Q: The target is a head-tail connector protein from Erwiniaceae: MILKIAAIKQQLRLEEDDTNEDSLLEAIGMAAESRTATLLNRPIYASESERPDGDDVGMVATADLRLAMLMLVSHFYEHRSSVSDFEQTATPMAYEWIVRPYRFIPL

The starting design is a 76-residue minibinder: SEEERERFIAALRAALIQLRRAEERGEDIASAEEEVARAFRRVLRSFTGLTEEEIERLIRRLISAARVLVRFEDSQ

This is the structural model for those sequences.
Amino acid sequence: MILKIAAIKQQLRLEEDDTNEDSLLEAIGMAAESRTATLLNRPIYASESERPDGDDVGMVATADLRLAMLMLVSHFYEHRSSVSDFEQTATPMAYEWIVRPYRFIPL
Amino acid sequence: SEEERERFIAALRAALIQLRRAEERGEDIASAEEEVARAFRRVLRSFTGLTEEEIERLIRRLISAARVLVRFEDSQ
Repeated sequence: MILKIAAIKQQLRLEEDDTNEDSLLEAIGMAAESRTATLLNRPIYASESERPDGDDVGMVATADLRLAMLMLVSHFYEHRSSVSDFEQTATPMAYEWIVRPYRFIPL
Repeated sequence: SEEERERFIAALRAALIQLRRAEERGEDIASAEEEVARAFRRVLRSFTGLTEEEIERLIRRLISAARVLVRFEDSQ
């Protein structure tokens, strides 16, 4: 995972020692990473050492991509018990503004 | 709009620089976060289609994420 569980807990203001939601937080982190990779149309890696040789399309997560994914984690976590999200436009808008320049456009 | 995006990204970069400097200097981070929040609020209020609730939620999430990045950047 690109987002470590400690970073996710700090994003959500949760105690490091409270492990009651670890499985949920890992799932939310993976969902944010997967959506970002899908939107960018490219693999995203936590570090250069994790990028396979020959994967010229993939990229290492930049600081602003990590920031965008953390915001998406907040969105998913705070709406996990609600199905009505369509009135909340600011976080998805800002997320797309941050990640859009990294989108891979094949030629 | 593209102008709104550019203003937002500029504000984000300035916020990251300001929070990183406050962390490095051992300054009062809460005060730095308040100054950053005020700057973001000014920019976001100029955008159309955002409610005050949406603006405050976005600011909270942005500042929290920026603080995480500043604090975990040195562990990489």

How does it sit?

A: Binder helix 1 lays F8, I9, L12 and L16 across a hydrophobic patch that includes target L67, W97 and I98. Helix 3 runs from target A90, past E78 and Q11, to A6 and A7. All structures and outcomes here are computed predictions, untested by experiment.

Q: What do the binder swaps R61Y and L69V do?

A: The modelled interaction gets stronger, making this the running best. Y61 trades arginine's salt bridge with target E78 for a hydrogen bond and still rests against S74 and H75. V69 keeps target R66 and L67 and adds A63. Either swap could be responsible.

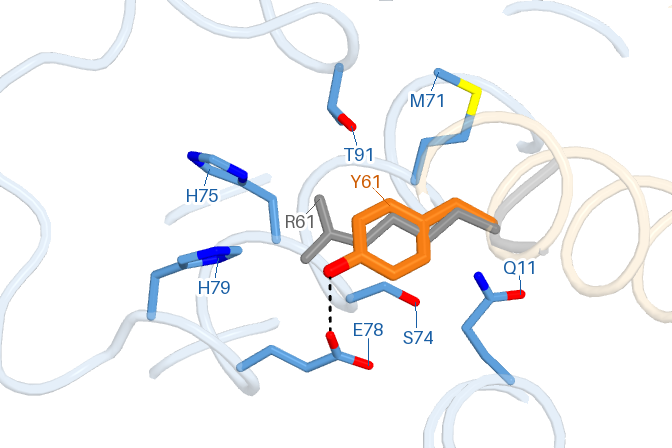
R61Y near target S74, H75 and E78, with the old side chain gray, the new one orange and target residues blue. The close-ups each come from a single predicted structure, whose polar contacts are dashed; only those that persist from model to model count as bonds in the text.

Q: What about L12Y with E73L?

A: This design underperforms badly in silico and is dropped. Binder L12 sat against target L67 and I98, while E73 only grazed A63. The variant cannot be placed reliably, so crowding by tyrosine is just a guess.

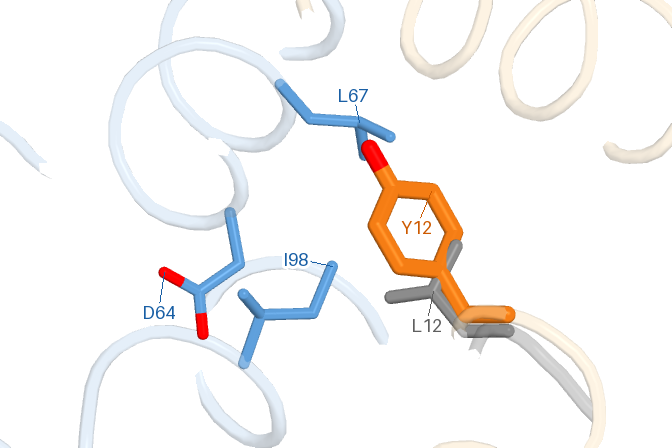
L12Y laid onto the earlier pose, beside target D64, L67 and I98.

Q: And R5K with F47V?

A: It is a better predicted binder, and both swaps carry forward. Both positions still touch target W97, but K5 avoids arginine's close approach to target R100, perhaps easing charge repulsion.

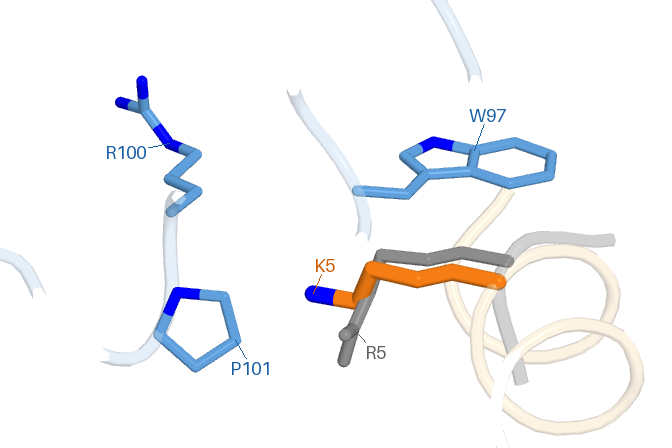
R5K beside target W97, R100 and P101.

Q: How do E4W and S64Q fare?

A: The modelled interaction gets much weaker, so neither stays. Binder position 4 still contacts target W97, but Q64 loses serine's hydrogen bonds to target Q11, which may need a short side chain. Binder F8 also leaves target A94.

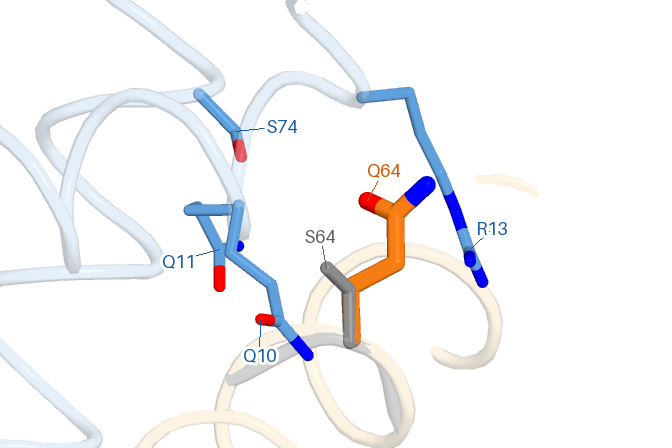
S64Q near target Q11, R13 and S74.

Q: What happens with V47M and F72V?

A: The design underperforms the running best in silico. M47 maintains contact with target W97, whereas V72 loses the ring's hold on target A6 and A7, the likelier cause.

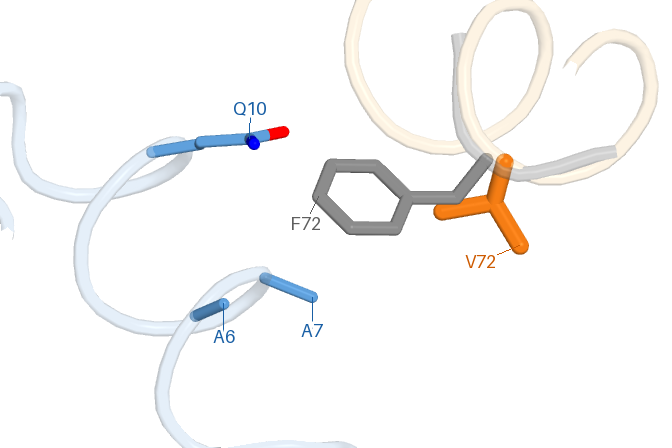
F72V beside target A6, A7 and Q10.

Q: And V47M with L12V?

A: This pair outperforms in silico and becomes the running best. V12 retains target L67 and I98, and M47 retains W97. Binder R13 gains a salt bridge to target D64 and a hydrogen bond to Y102, while binder I9 shifts from I98 to W97. Helix 1 may settle differently, though neither swap is tested alone.

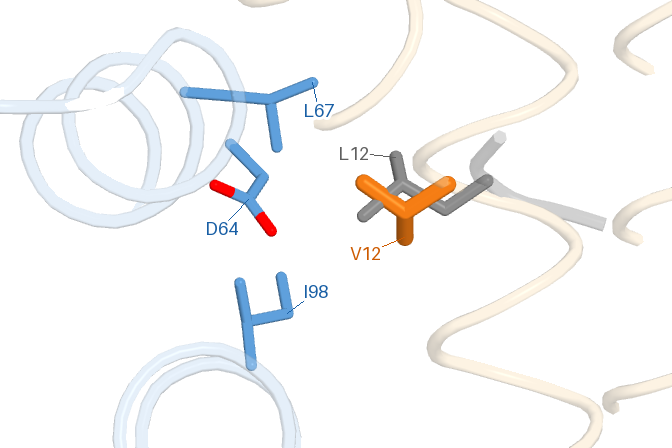
L12V beside target D64, L67 and I98.

Q: What about V68T with F72V?

A: The result is a poorer predicted binder, which is set aside. T68 hydrogen-bonds to target Q10 but leaves Q11. V72 reaches only target A7, where phenylalanine also covered A6 and Q10, again suggesting that the ring matters.

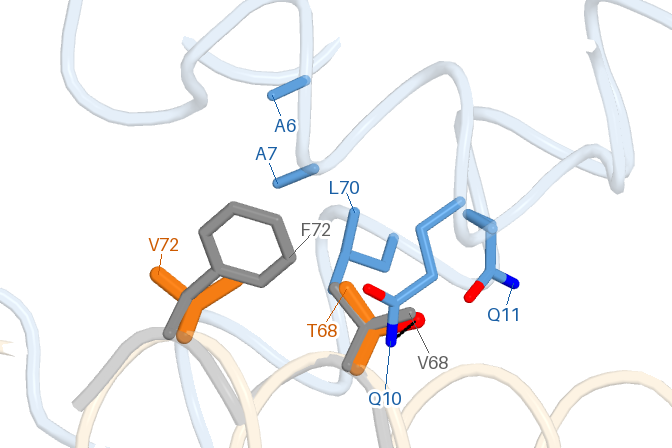
V68T and F72V near target A6, A7, Q10 and Q11.

Q: And V68T with Y61E?

A: Predicted binding is about level, so the running best stands. T68 again bonds to target Q10. E61 exchanges the ring's contacts for a hydrogen bond to target T91, and binder R60 loses its bridge to E78. Gains and losses may cancel.

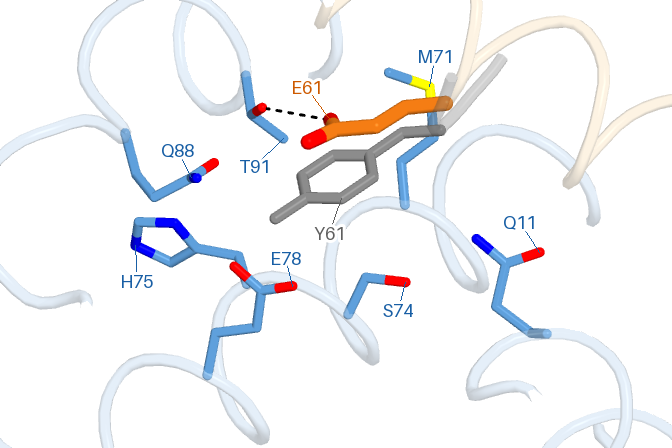
Y61E near target S74, H75, E78 and T91.

Q: What do L16F and F72Y do?

A: They greatly weaken the modelled interaction and are discarded. F16 keeps leucine's neighbours, but Y72 moves from target A6, A7 and Q10 to R66. Binder R13 loses target D64 and Y102, and V12 loses I98, as if the added bulk displaces helix 1.

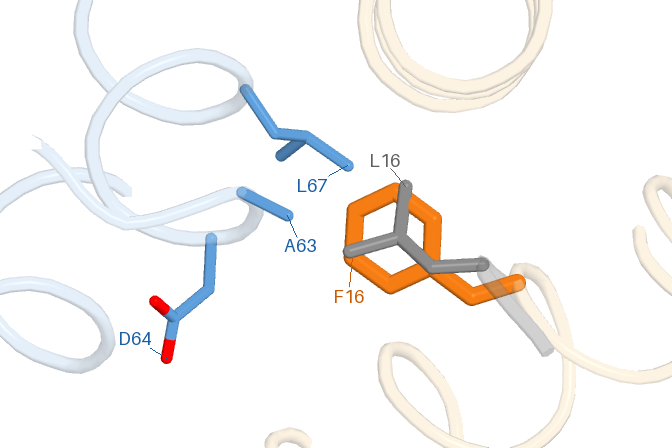
L16F beside target A63, D64 and L67.

Q: How about R57Q with L62W?

A: In silico, it falls far below the running best. Q57 hydrogen-bonds to target T91, which arginine only brushed. W62 meets target L67 instead of M71, so tryptophan may be too large for leucine's place.

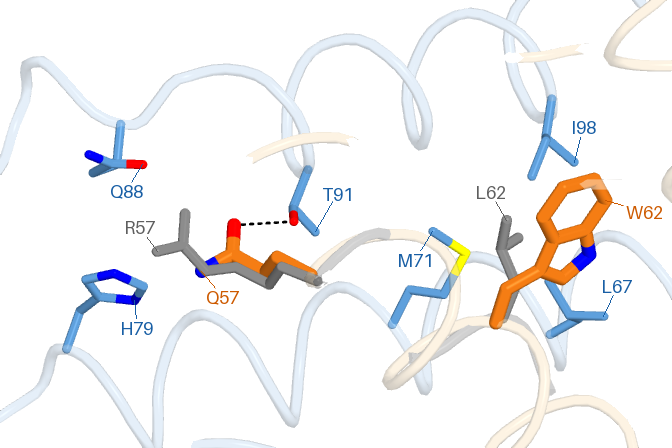
L62W and R57Q near target L67, M71 and T91.

Q: And R20Y with L58I?

A: Predicted binding weakens, and neither is kept. Binder R20 hardly reached target A63, and Y20 finds no stable partner. I58 keeps target A90 but trades T91 for A94. These modest changes do not clearly explain the loss.

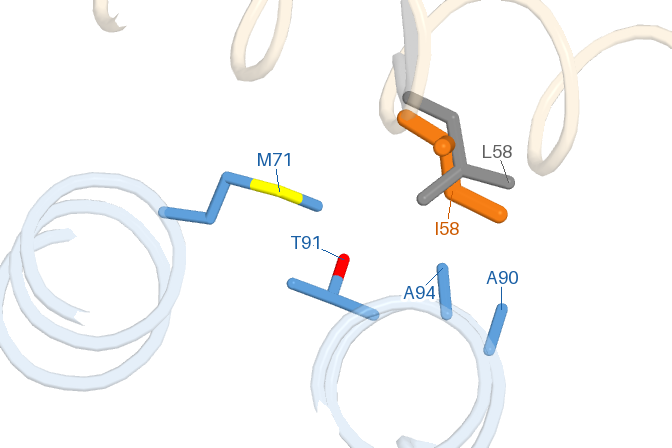
L58I beside target A90, T91 and A94.

Q: What comes of Y61Q and A65E?

A: This is a poorer predicted binder than the running best. Q61 replaces the ring's contacts with a hydrogen bond to target T91. E65 reaches target M71 but loses alanine's backbone hydrogen bond to Q11. It also puts a charge against target L67 and L70, which is probably costly.

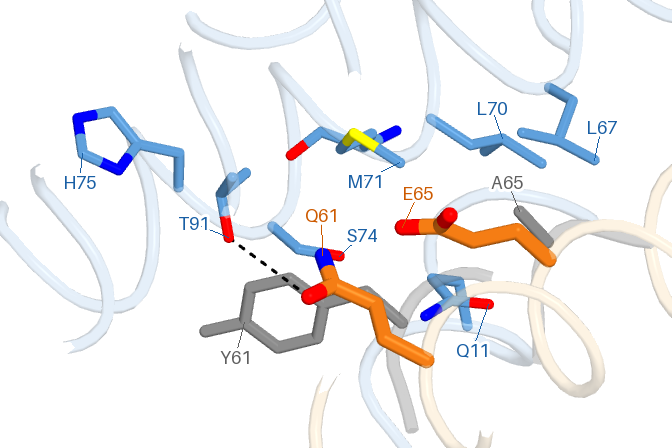
A65E and Y61Q near target Q11, L67, L70, M71 and T91.

Q: What about I9E with Q76D?

A: The design underperforms in silico and is dropped. D76 turns a glancing contact with target K4 into a salt bridge, but E9 only skims target W97, where isoleucine packed. The lost hydrophobic contact may outweigh a bridge at the binder's tip.

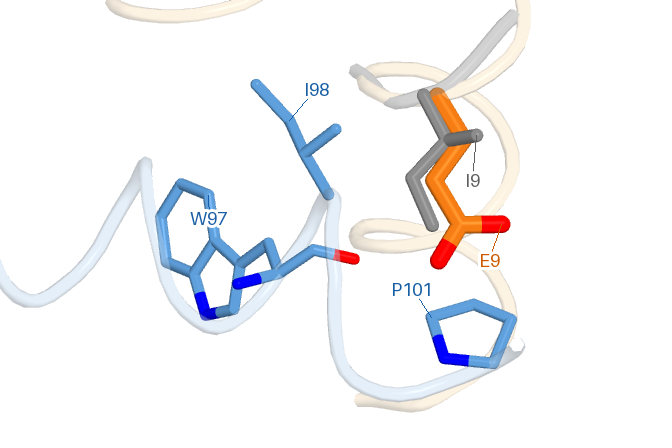
I9E beside target W97, I98 and P101.

Q: And L16V with A65F?

A: It is a far poorer predicted binder, so neither carries forward. Binder L16 touched target A63, D64 and L67, and A65 nestled against L67 and L70. Phenylalanine may not fit there, but no trustworthy placement emerges to show it.

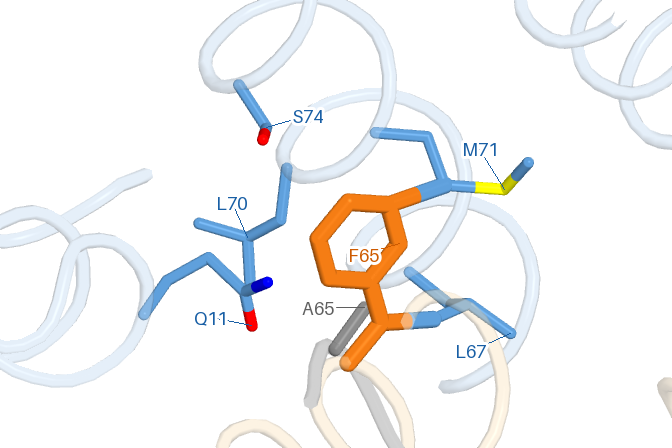
A65F near target Q11, L67 and L70.

Q: How do L16E and M47I fare?

A: The modelled interaction is much weaker than in the running best. I47 still touches target W97. E16 brings a negative charge beside target D64, where leucine packed, so repulsion is plausible. Binder V12 also loses target I98, and R13 loses Y102.

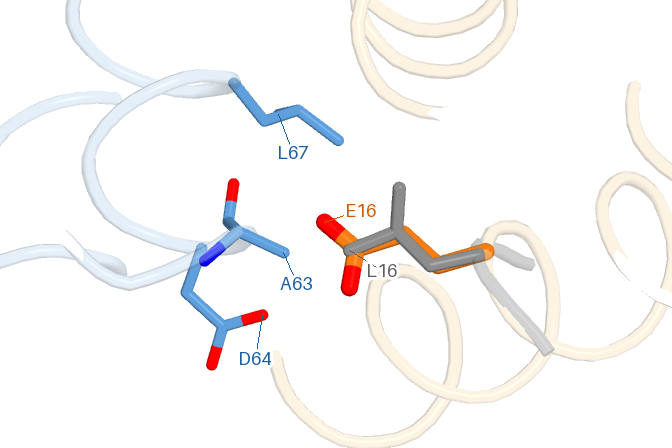
L16E beside target A63, D64 and L67.

Q: What do K5R and F8R do?

A: Predicted binding drops sharply, and the pair is rejected. The binder adopts a different pose, with position 5 leaving target W97 for a salt bridge to E26. R8 has no lasting contact, whereas F8 lay on target A94, W97 and I98 and probably anchored the helix.

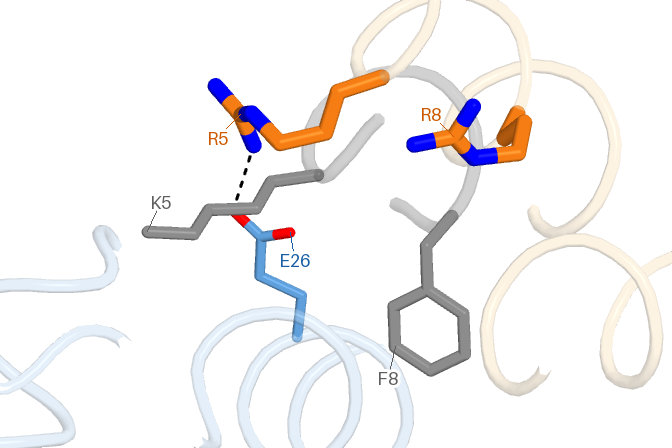
F8R and K5R with target E26, the old binder laid onto the new pose.

Q: And F40L with Y61K?

A: The design underperforms heavily in silico and is not kept. K61 gives up the ring's packing for salt bridges to target E78 and E87, while binder R60 loses its own to E78. Binder position 40 makes no steady contact with the target either way, so any effect there may come through the fold.

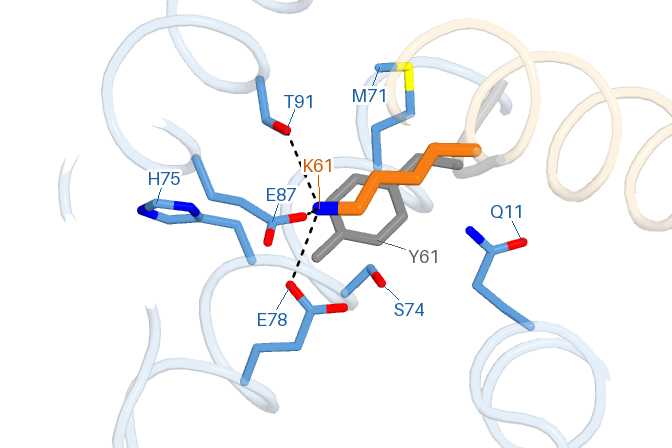
Y61K near target E78, E87 and T91.

Q: Which design is best overall?

A: The one carrying R5K, L12V, F47M, R61Y and L69V, a far better predicted binder than the start, with a confidently modelled interface: SEEEKERFIAAVRAALIQLRRAEERGEDIASAEEEVARAFRRVLRSMTGLTEEEIERLIRYLISAARVVVRFEDSQ

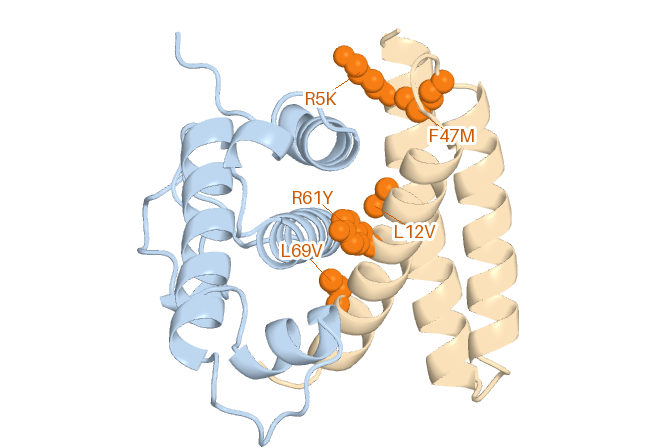
The final complex, with the target pale blue, the binder pale orange and side chains that differ from the start as orange spheres.

Q: What does this target want from a binder?

A: The swaps come in pairs, so individual preferences are inferences. On binder helix 1, the predictions favor hydrophobic F8, I9, V12 and L16 over target L67, W97 and I98, with R13 reaching target D64 and Y102. Binder K5 and M47 add cover for W97.

On helix 3, they favor small S64 and A65 at target Q11, aliphatic L58, L62, V68 and V69, and F72 over target A6, A7 and Q10. Binder R60 and Y61 engage target E78, although glutamate at 61 is tolerated alongside V68T.

The predictions argue against charge at binder positions 8, 9, 16 and 65, extra bulk at 12, 16, 62, 64 and 65, and valine or tyrosine at 72. A new salt bridge is no assurance of stronger predicted binding when packing is lost with it.